Target: DNA replication complex GINS family protein from Nitrososphaerota

Target sequence: MRPEYMLEIHRIGHGMDDVKATISRNIELQVEDIAISGKEGEVMNIPLWAGEILQRNNLAELDVPDAVTDLKQALIKEQVAGEYQLATLDERFYIRLRHQMEQLDRHDRDGVEGIMMELVRMRRGKIVRLADSSRLTGELKSRITIEERLLYESISRQGGAFDGMVTKNE

Starting binder sequence: MSKLKEEIENFSKEYNLYPIFKEFLSEENSEMQEVAKEALKSIEEIDFDDDDLFGRIEAEFKIFLLLRKIYLASESLGLN

Computed backbone of the complex, before any changes:
């Protein structure tokens, strides 16, 4: 399956996670199996995609973690982990971060992108090393993002294909 | 198909839908193609002419419930 396709599926999946929302105005909605009935001030858990539609229309306010703060902490943890250790990021870390970055003005978004790319470069080197040695264990899988898993798999596949080219005539 | 393509393109700018449906339609897996075809047909049935706020919100909810179907199909096929 192409990487772009898998990333799109994970973006949809991120939207399906529940978030805490505070209802801003009385609402009554029923669409298929989704029912949202709430009064001003009421707190409820709803899918992120639904919450964002309501917030855009001034019907709810969402309580979502600040991914930019998470990014800054993640960079520090990666620096402290050193060259041979991989800090932990959740599977959808970059998806969540990029989603929040789209809500920033250009100046702030460019600043966050610089920090994000510093983290990306540090971790990419570690991922390449793991792929070259074929050492992605079950524990290490819980420490990498979906993009990094796709990178690992691509490099590992290319390495196998190269080895095959060297040995195939035998 | 032309009118549906325009509606998908408008929603795609806001909700990034079109690349997903286009990918599913290009996929050689017949089950994924069936899910994409059913989703596109369902989009044609969504009433975009509703002028009130909640009618428009309900139309957007219907779009995302189609995305949920795509996600669940992908998960059941082990593609994620």
């Amino acid at each position: 399956m192409r990487p772009e396709y898998m990333l799109e599926i994970h973006r949809i999946g991120h939207g399906m996670d529940d978030v805490k929302a505070t209802i801003s105005r009385n609402i009554e909605l029923q669409v298929e199996d989704i029912a949202i009935s709430g009064k001003e001030g009421e707190v409820m858990n709803i899918p992120l995609w639904a919450g964002e539609i309501l917030q855009r229309n001034n019907l709810a306010e969402l309580d979502v973690p600040d991914a930019v703060t998470d990014l800054k902490q993640a960079l520090i943890k990666e620096q402290v982990a050193g060259e041979y250790q991989l800090a932990t990021l959740d599977e959808r870390f970059y998806i969540r971060l990029r989603h929040q970055m789209e809500q920033l003005d250009r100046h702030d978004r460019d600043g966050v992108e610089g920090i994000m790319m510093e983290l990306v470069r540090m971790r990419r080197g570690k991922i390449v090393r793991l792929a070259d040695s074929s050492r992605l264990t079950g524990e290490l899988k819980s420490r990498i993002t979906i993009e990094e898993r796709l990178l690992y798999e691509s490099i590992s596949r290319q390495g196998g294909a190269f080895d095959g080219m060297v040995t195939k005539n035998e | 198909m032309s009118k549906l393509k325009e509606e998908i393109e408008n929603f795609s700018k806001e909700y990034n839908l079109y690349p997903i449906f286009k990918e599913f339609l290009s996929e050689e897996n017949s089950e994924m193609q069936e899910v994409a075809k059913e989703a596109l047909k369902s989009i044609e049935e969504i009433d975009f002419d509703d002028d009130d706020l909640f009618g428009r919100i309900e139309a957007e909810f219907k779009i995302f419930l189609l995305l949920r179907k795509i996600y669940l199909a992908s998960e059941s096929l082990g593609l994620n």

All structures and binding effects here are computed, and however plausible, none has been measured.

## Variant 1

What do Y71P and S74N do in the binder's helix 4? Tyr71 packs on target Ile9, Ile12 and Gly13 and hydrogen-bonds to Arg92; Ser74 touches target Ile9.

Result: The pair is computed to be strongly unfavorable, so the start remains the incumbent. Asn74 still meets Ile9, but Pro71 keeps only Ile12. Proline probably costs both the ring's contacts and the helix's regularity.

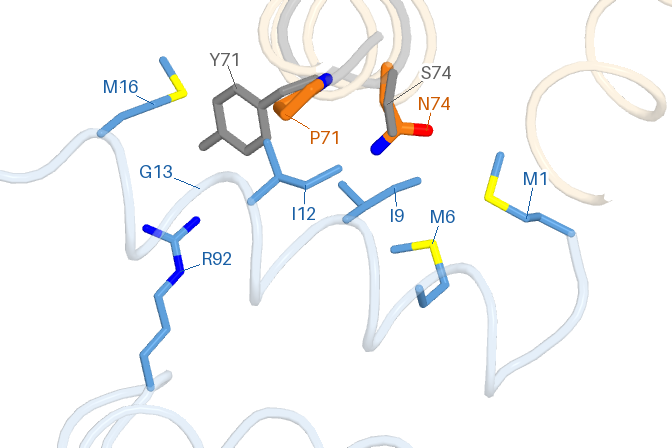
Y71P and S74N near target Ile9, Ile12 and Arg92, with old side chains gray, new ones orange and target residues blue. Dashes in these pictures mark polar contacts in a single prediction; only those that persist from model to model count as bonds in the text.

## Variant 2

Binder loop residue Asn16 grazes target Glu8, and Leu79, in another loop, rests on target Met1. How do N16K and L79V fare?

Result: The computed effect is neutral, and neither edit is kept. Lys16 packs on Glu8 and Val79 retains Met1, while binder Glu14 loses its salt bridge to target Arg56. Gain and loss may cancel.

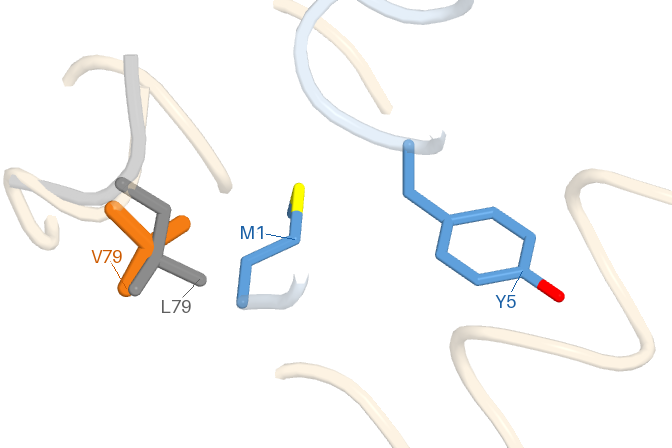
L79V beside target Met1 and Tyr5.

## Variant 3

In helix 4, Phe54 covers target Ile27, Leu29 and Leu59, while Arg68 touches target Met16 and pairs with Asp33. What follows from F54L and R68F?

Result: This variant is computed to be strongly unfavorable and is dropped. The binder cannot be placed reliably, so contacts offer no explanation. The smaller side chain at 54, the lost charge at 68, or both could be responsible.

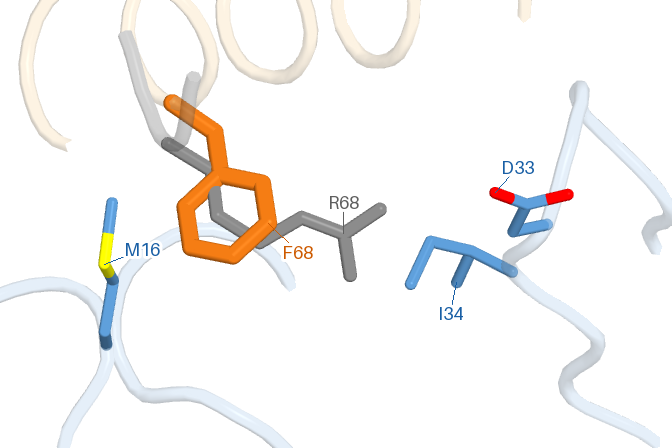
R68F with target Met16, Asp33 and Ile34.

## Variant 4

What happens with E14D and N80I? Glu14, in helix 1, forms a salt bridge with target Arg56; the binder's terminal Asn80 only skims target Met6, Ile9, His10 and Arg149.

Result: Computed to be favorable, this variant becomes the incumbent. Asp14 keeps the bridge, Ile80 packs on Ile9 and His10, and binder Phe64 trades target Ile53 for Ile12 and Met16. Added nonpolar burial is a likely reason, though neither edit is tested alone.

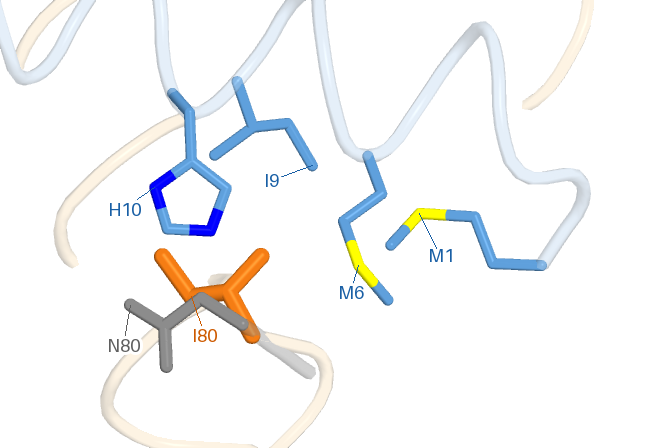
N80I among target Met1, Met6, Ile9 and His10.

## Variant 5

Tyr15 in helix 1 lies against target Arg11 and Ile12, and Glu58 in helix 4 against target Val31. How do Y15F and E58K compare?

Result: The edits are computed to be unfavorable and are discarded. Phe15 keeps both neighbors and Lys58 adds target Leu29, but binder Phe64 slips from target Ile12 and Met16 back to Ile53. That shift may explain the setback.

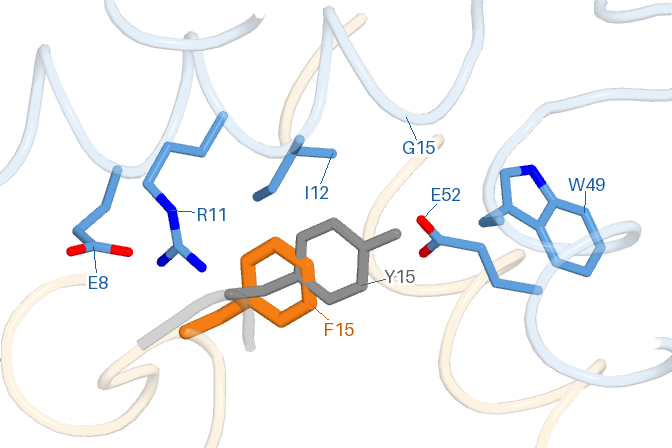
Y15F near target Arg11, Ile12 and Glu52.

## Variant 6

What about Y71V with L79F? Binder Tyr71 now spans target Ile9, Ile12, Gly13 and Met16 and bonds to Arg92, whereas Leu79 hardly reaches target Met1 and Met6.

Result: The computed effect is unfavorable; the incumbent stays. Val71 loses Ile9 and the hydrogen bond, and Phe79 makes no firmer contact. As with proline, a short side chain seems unable to match tyrosine's reach.

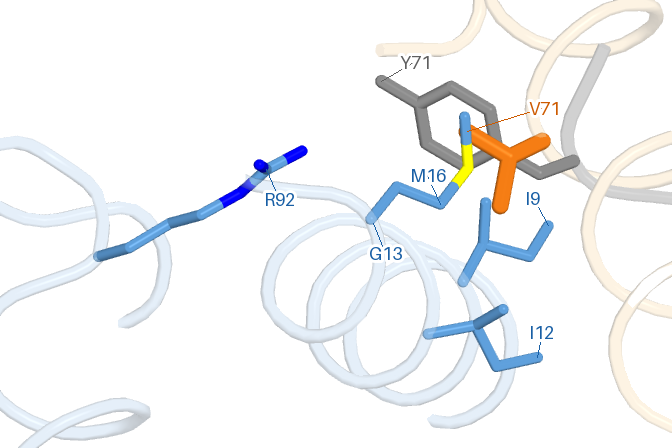
Y71V with target Ile9, Ile12, Met16 and Arg92.

## Variant 7

Pro19 in helix 2 touches target Tyr5, and Ser74 in helix 4 touches target Ile9. What do P19K and S74M change?

Result: Predicted binding is about level, and the edits are left behind. Met74 adds target Met1, but Lys19 finds no stable partner and binder Ile80 leaves target His10, plausibly an even trade.

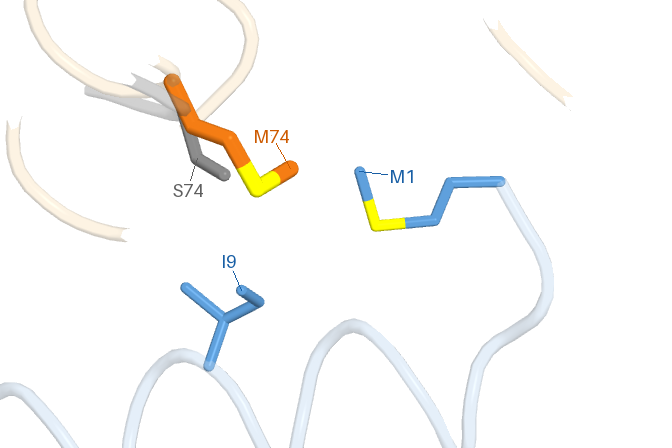
S74M beside target Met1 and Ile9.

## Variant 8

Glu58 and Lys62, a turn apart in helix 4, both lean on target Val31. What is the effect of E58L and K62I?

Result: It is computed to be unfavorable, so both are dropped. Leu58 and Ile62 merely brush the target's strand, and binder Phe54 loses target Leu59. Hydrophobic side chains apparently offer little unless their shape lets them pack.

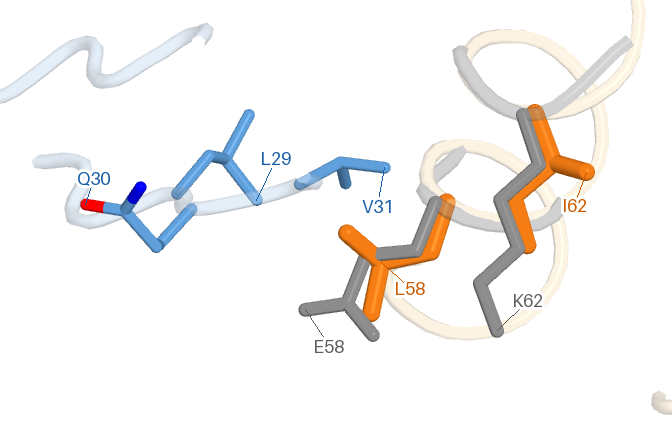
E58L and K62I along target Leu29, Gln30 and Val31.

## Variant 9

How does the binder respond to E23S and I57Y? Glu23 in helix 2 pairs with target Arg2 and touches Tyr5; Ile57 in helix 4 sits on target Ile53 and Asn57.

Result: A strongly unfavorable effect is computed, and the incumbent stands. Ser23 keeps only Tyr5, Tyr57 makes glancing contacts, and binder Phe54 and Lys62 lose target Leu59 and Val31, respectively. The ring may be too bulky for helix 4 to seat closely.

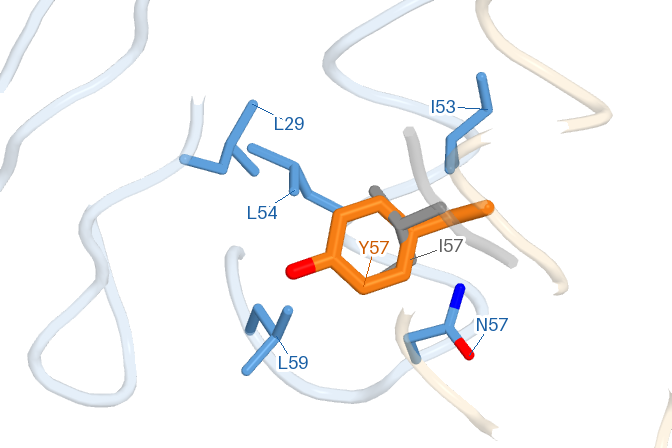
I57Y near target Leu29, Ile53, Asn57 and Leu59.

## Variant 10

Leu65 in helix 4 nestles among target Val31, Glu32, Ile34 and Trp49, and Ile80 covers target Ile9 and His10. What comes of L65Q and I80Y?

Result: Together they are computed to be unfavorable and are not kept. Tyr80 adds target Met6. Gln65 hydrogen-bonds to target Asp33 and the Val31 backbone but gives up Ile34 and Trp49, suggesting that polar bonds cannot replace this packing.

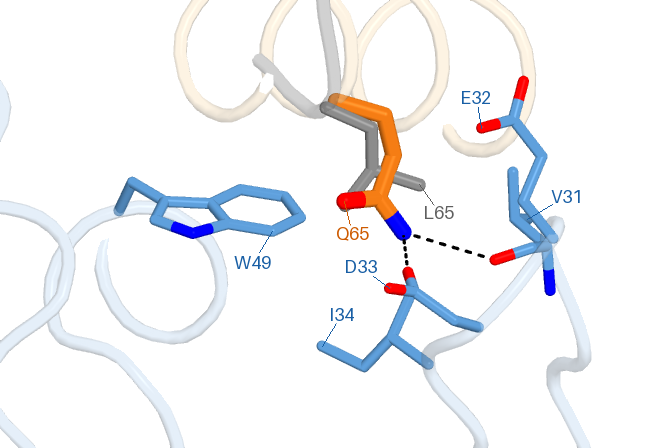
L65Q among target Val31, Asp33, Ile34 and Trp49.

## Variant 11

What do F64L and R68T bring to helix 4? Phe64 contacts target Ile12, Gly15, Met16 and Trp49; Arg68 touches target Met16 and pairs with Asp33.

Result: The change is computed to be unfavorable and is set aside. Leu64 holds only Trp49, and Thr68 keeps Met16 without the salt bridge. Both are probably too small for their roles, and threonine also lacks the charge.

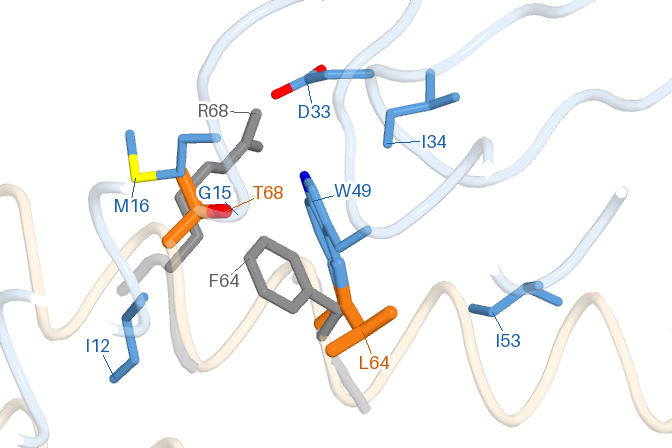
F64L and R68T with target Ile12, Met16, Asp33 and Trp49.

## Variant 12

Leu53 in helix 4 rests on target Asn57, while binder Leu79 barely meets target Met1 and Met6. How do L53V and L79W perform?

Result: The pair is computed to be unfavorable, leaving the incumbent in place. Val53 retains Asn57, and Trp79 packs on Met1 as binder Phe24 loses it. These contacts do not clearly explain the decline.

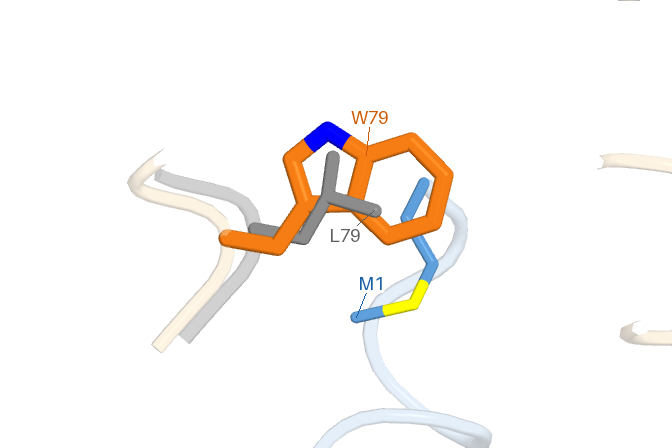
L79W beside target Met1.

## Variant 13

What if the binder takes L53N and L65K? Leu53 touches target Asn57, and Leu65 packs on target Val31, Glu32, Ile34 and Trp49.

Result: The computed outcome is strongly unfavorable; neither edit survives. Asn53 scarcely touches Asn57. Lys65 forms salt bridges with target Glu32 and Asp33 but loses Val31 and Trp49. Exposed charge pairs likely repay little of the lost packing.

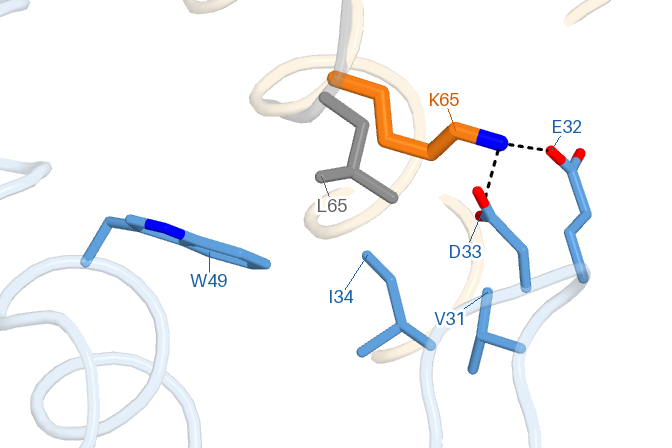
L65K with target Glu32, Asp33, Ile34 and Trp49.

## Variant 14

Binder Leu65 reaches target Val31, Glu32, Ile34 and Trp49, next to Arg68 on target Met16 and Asp33. Where do L65Y and R68M lead?

Result: This combination is computed to be unfavorable and is abandoned. Tyr65 lies along Glu32, Asp33 and Ile34, missing Val31 and Trp49, and Met68 keeps only Met16. Leucine's fit and arginine's charge may both matter.

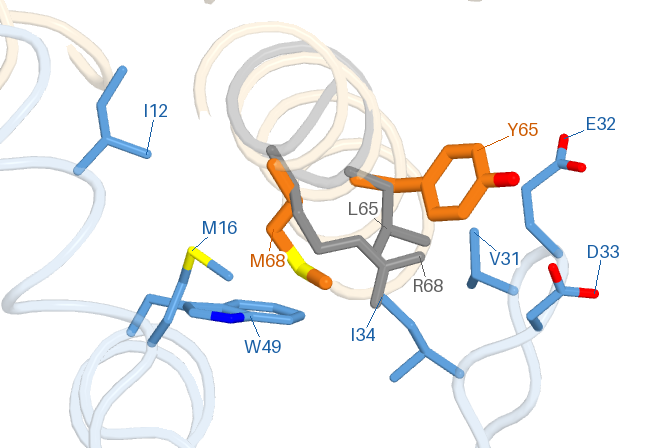
L65Y and R68M near target Met16, Glu32, Asp33 and Ile34.

## Variant 15

How does Y15F fare alongside E60V? Binder Tyr15 touches target Arg11 and Ile12; Glu60 in helix 4 packs on target Ile53 and pairs with Arg56.

Result: An unfavorable effect is computed, so the incumbent holds. Phe15 keeps its contacts, and Val60 retains only Ile53. Binder Phe64 again leaves target Ile12 and Met16, as in variant 5, hinting that Tyr15's hydroxyl helps maintain that arrangement.

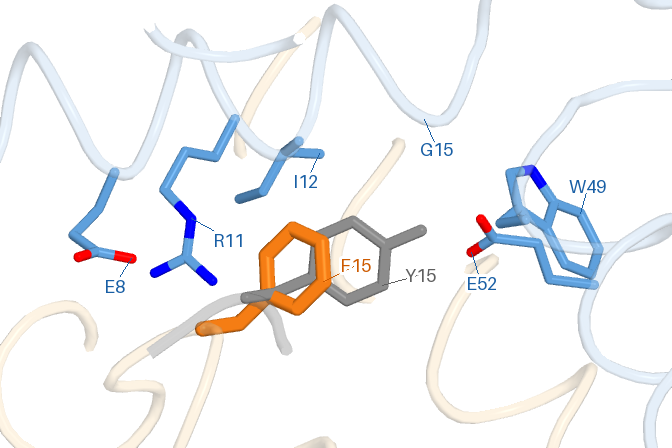
Y15F with target Arg11, Ile12, Trp49 and Glu52.

## Variant 16

Binder Glu58 touches target Val31, and Glu60 meets target Ile53 and Arg56. What results from E58I and E60I?

Result: The edits are computed to be neutral and are not adopted. Ile58 adds target Leu29, Ile60 keeps Ile53, and binder Tyr15 gains a hydrogen bond to target Glu52. The salt bridge to Arg56 disappears, so it seems replaceable.

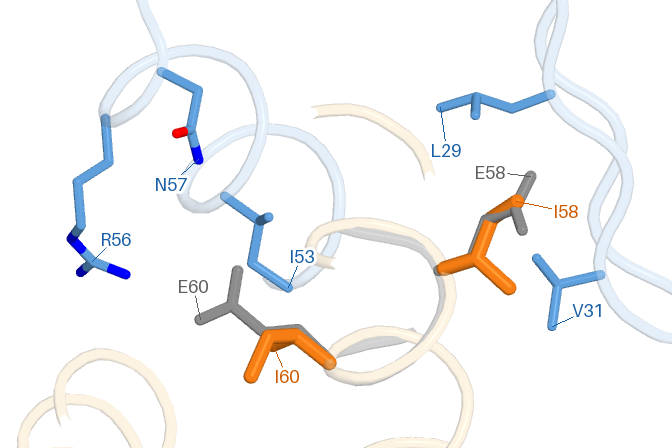
E58I and E60I along target Leu29, Val31, Ile53 and Arg56.

## Variant 17

In helix 2, Pro19 and Glu23 both touch target Tyr5, and Glu23 also pairs with target Arg2. What do P19G and E23Q do?

Result: They are computed to be favorable and join the incumbent. Gly19 barely reaches Tyr5. Gln23 gives up the salt bridge and packs on Tyr5 and target Met1, which binder Leu79 gains and Phe24 loses. The target's N-terminus may sit more comfortably, but neither edit can be credited separately.

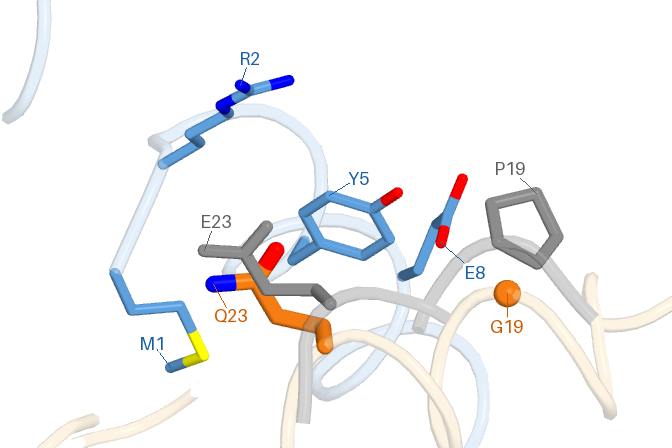
P19G and E23Q near target Met1, Arg2 and Tyr5.

## Variant 18

What is the effect of F61Y and F64I in helix 4? Phe61 is surrounded by target Leu29, Val31, Ile34, Ile36, Trp49, Ala50 and Ile53; Phe64 contacts target Ile12, Gly15, Met16 and Trp49.

Result: The variant is computed to be unfavorable and is discarded. Tyr61 hydrogen-bonds to the Ala50 backbone but loses Leu29 and Trp49. Ile64 meets Trp49, Ala50 and Ile53, leaving the Ile12 side uncovered, as leucine did. Both phenylalanines probably fit better.

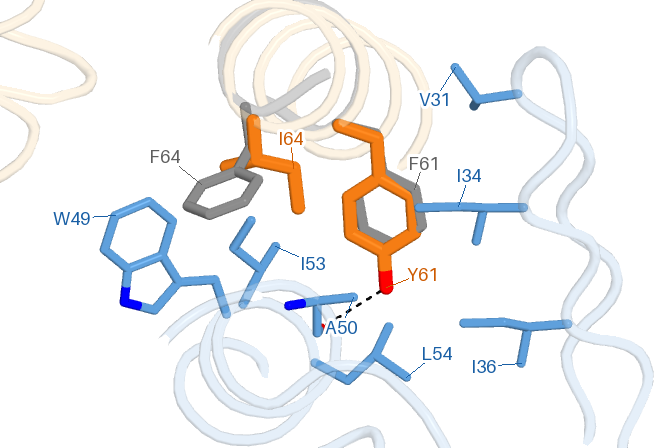
F61Y and F64I among target Val31, Ile34, Trp49, Ala50 and Ile53.

## What the predictions favor

The best design carries E14D, P19G, E23Q and N80I and is computed to be far more favorable than the start, with a confidently modelled interface.

Final sequence: MSKLKEEIENFSKDYNLYGIFKQFLSEENSEMQEVAKEALKSIEEIDFDDDDLFGRIEAEFKIFLLLRKIYLASESLGLI

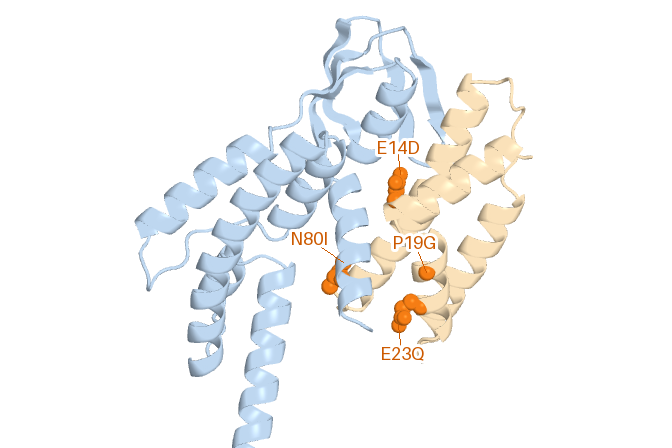
The final complex, with the target pale blue, the binder pale orange and side chains that differ from the start as orange spheres.

Since every edit came paired, preferences at single positions are inferences. The predictions favor a largely nonpolar face on the binder's helix 4: Phe54 and a compact Ile57 near target Leu29, Phe61 in the hydrophobic pocket, Phe64 spanning target Ile12 to Trp49, and Leu65 against target Val31 and Trp49. Long side chains with polar tips complete it, Arg68 reaching target Asp33 and Tyr71 reaching target Arg92.

Around that face, the predictions favor keeping binder Leu53 and Tyr15, with a nonpolar Ile80 on target Ile9 and Gly19 with Gln23 near the target's N-terminus. Salt bridges to target Arg2 and Arg56 appear negotiable. They argue against shrinking the aromatic anchors, putting proline in helix 4, crowding position 57, or trading Leu65's packing for polar bonds.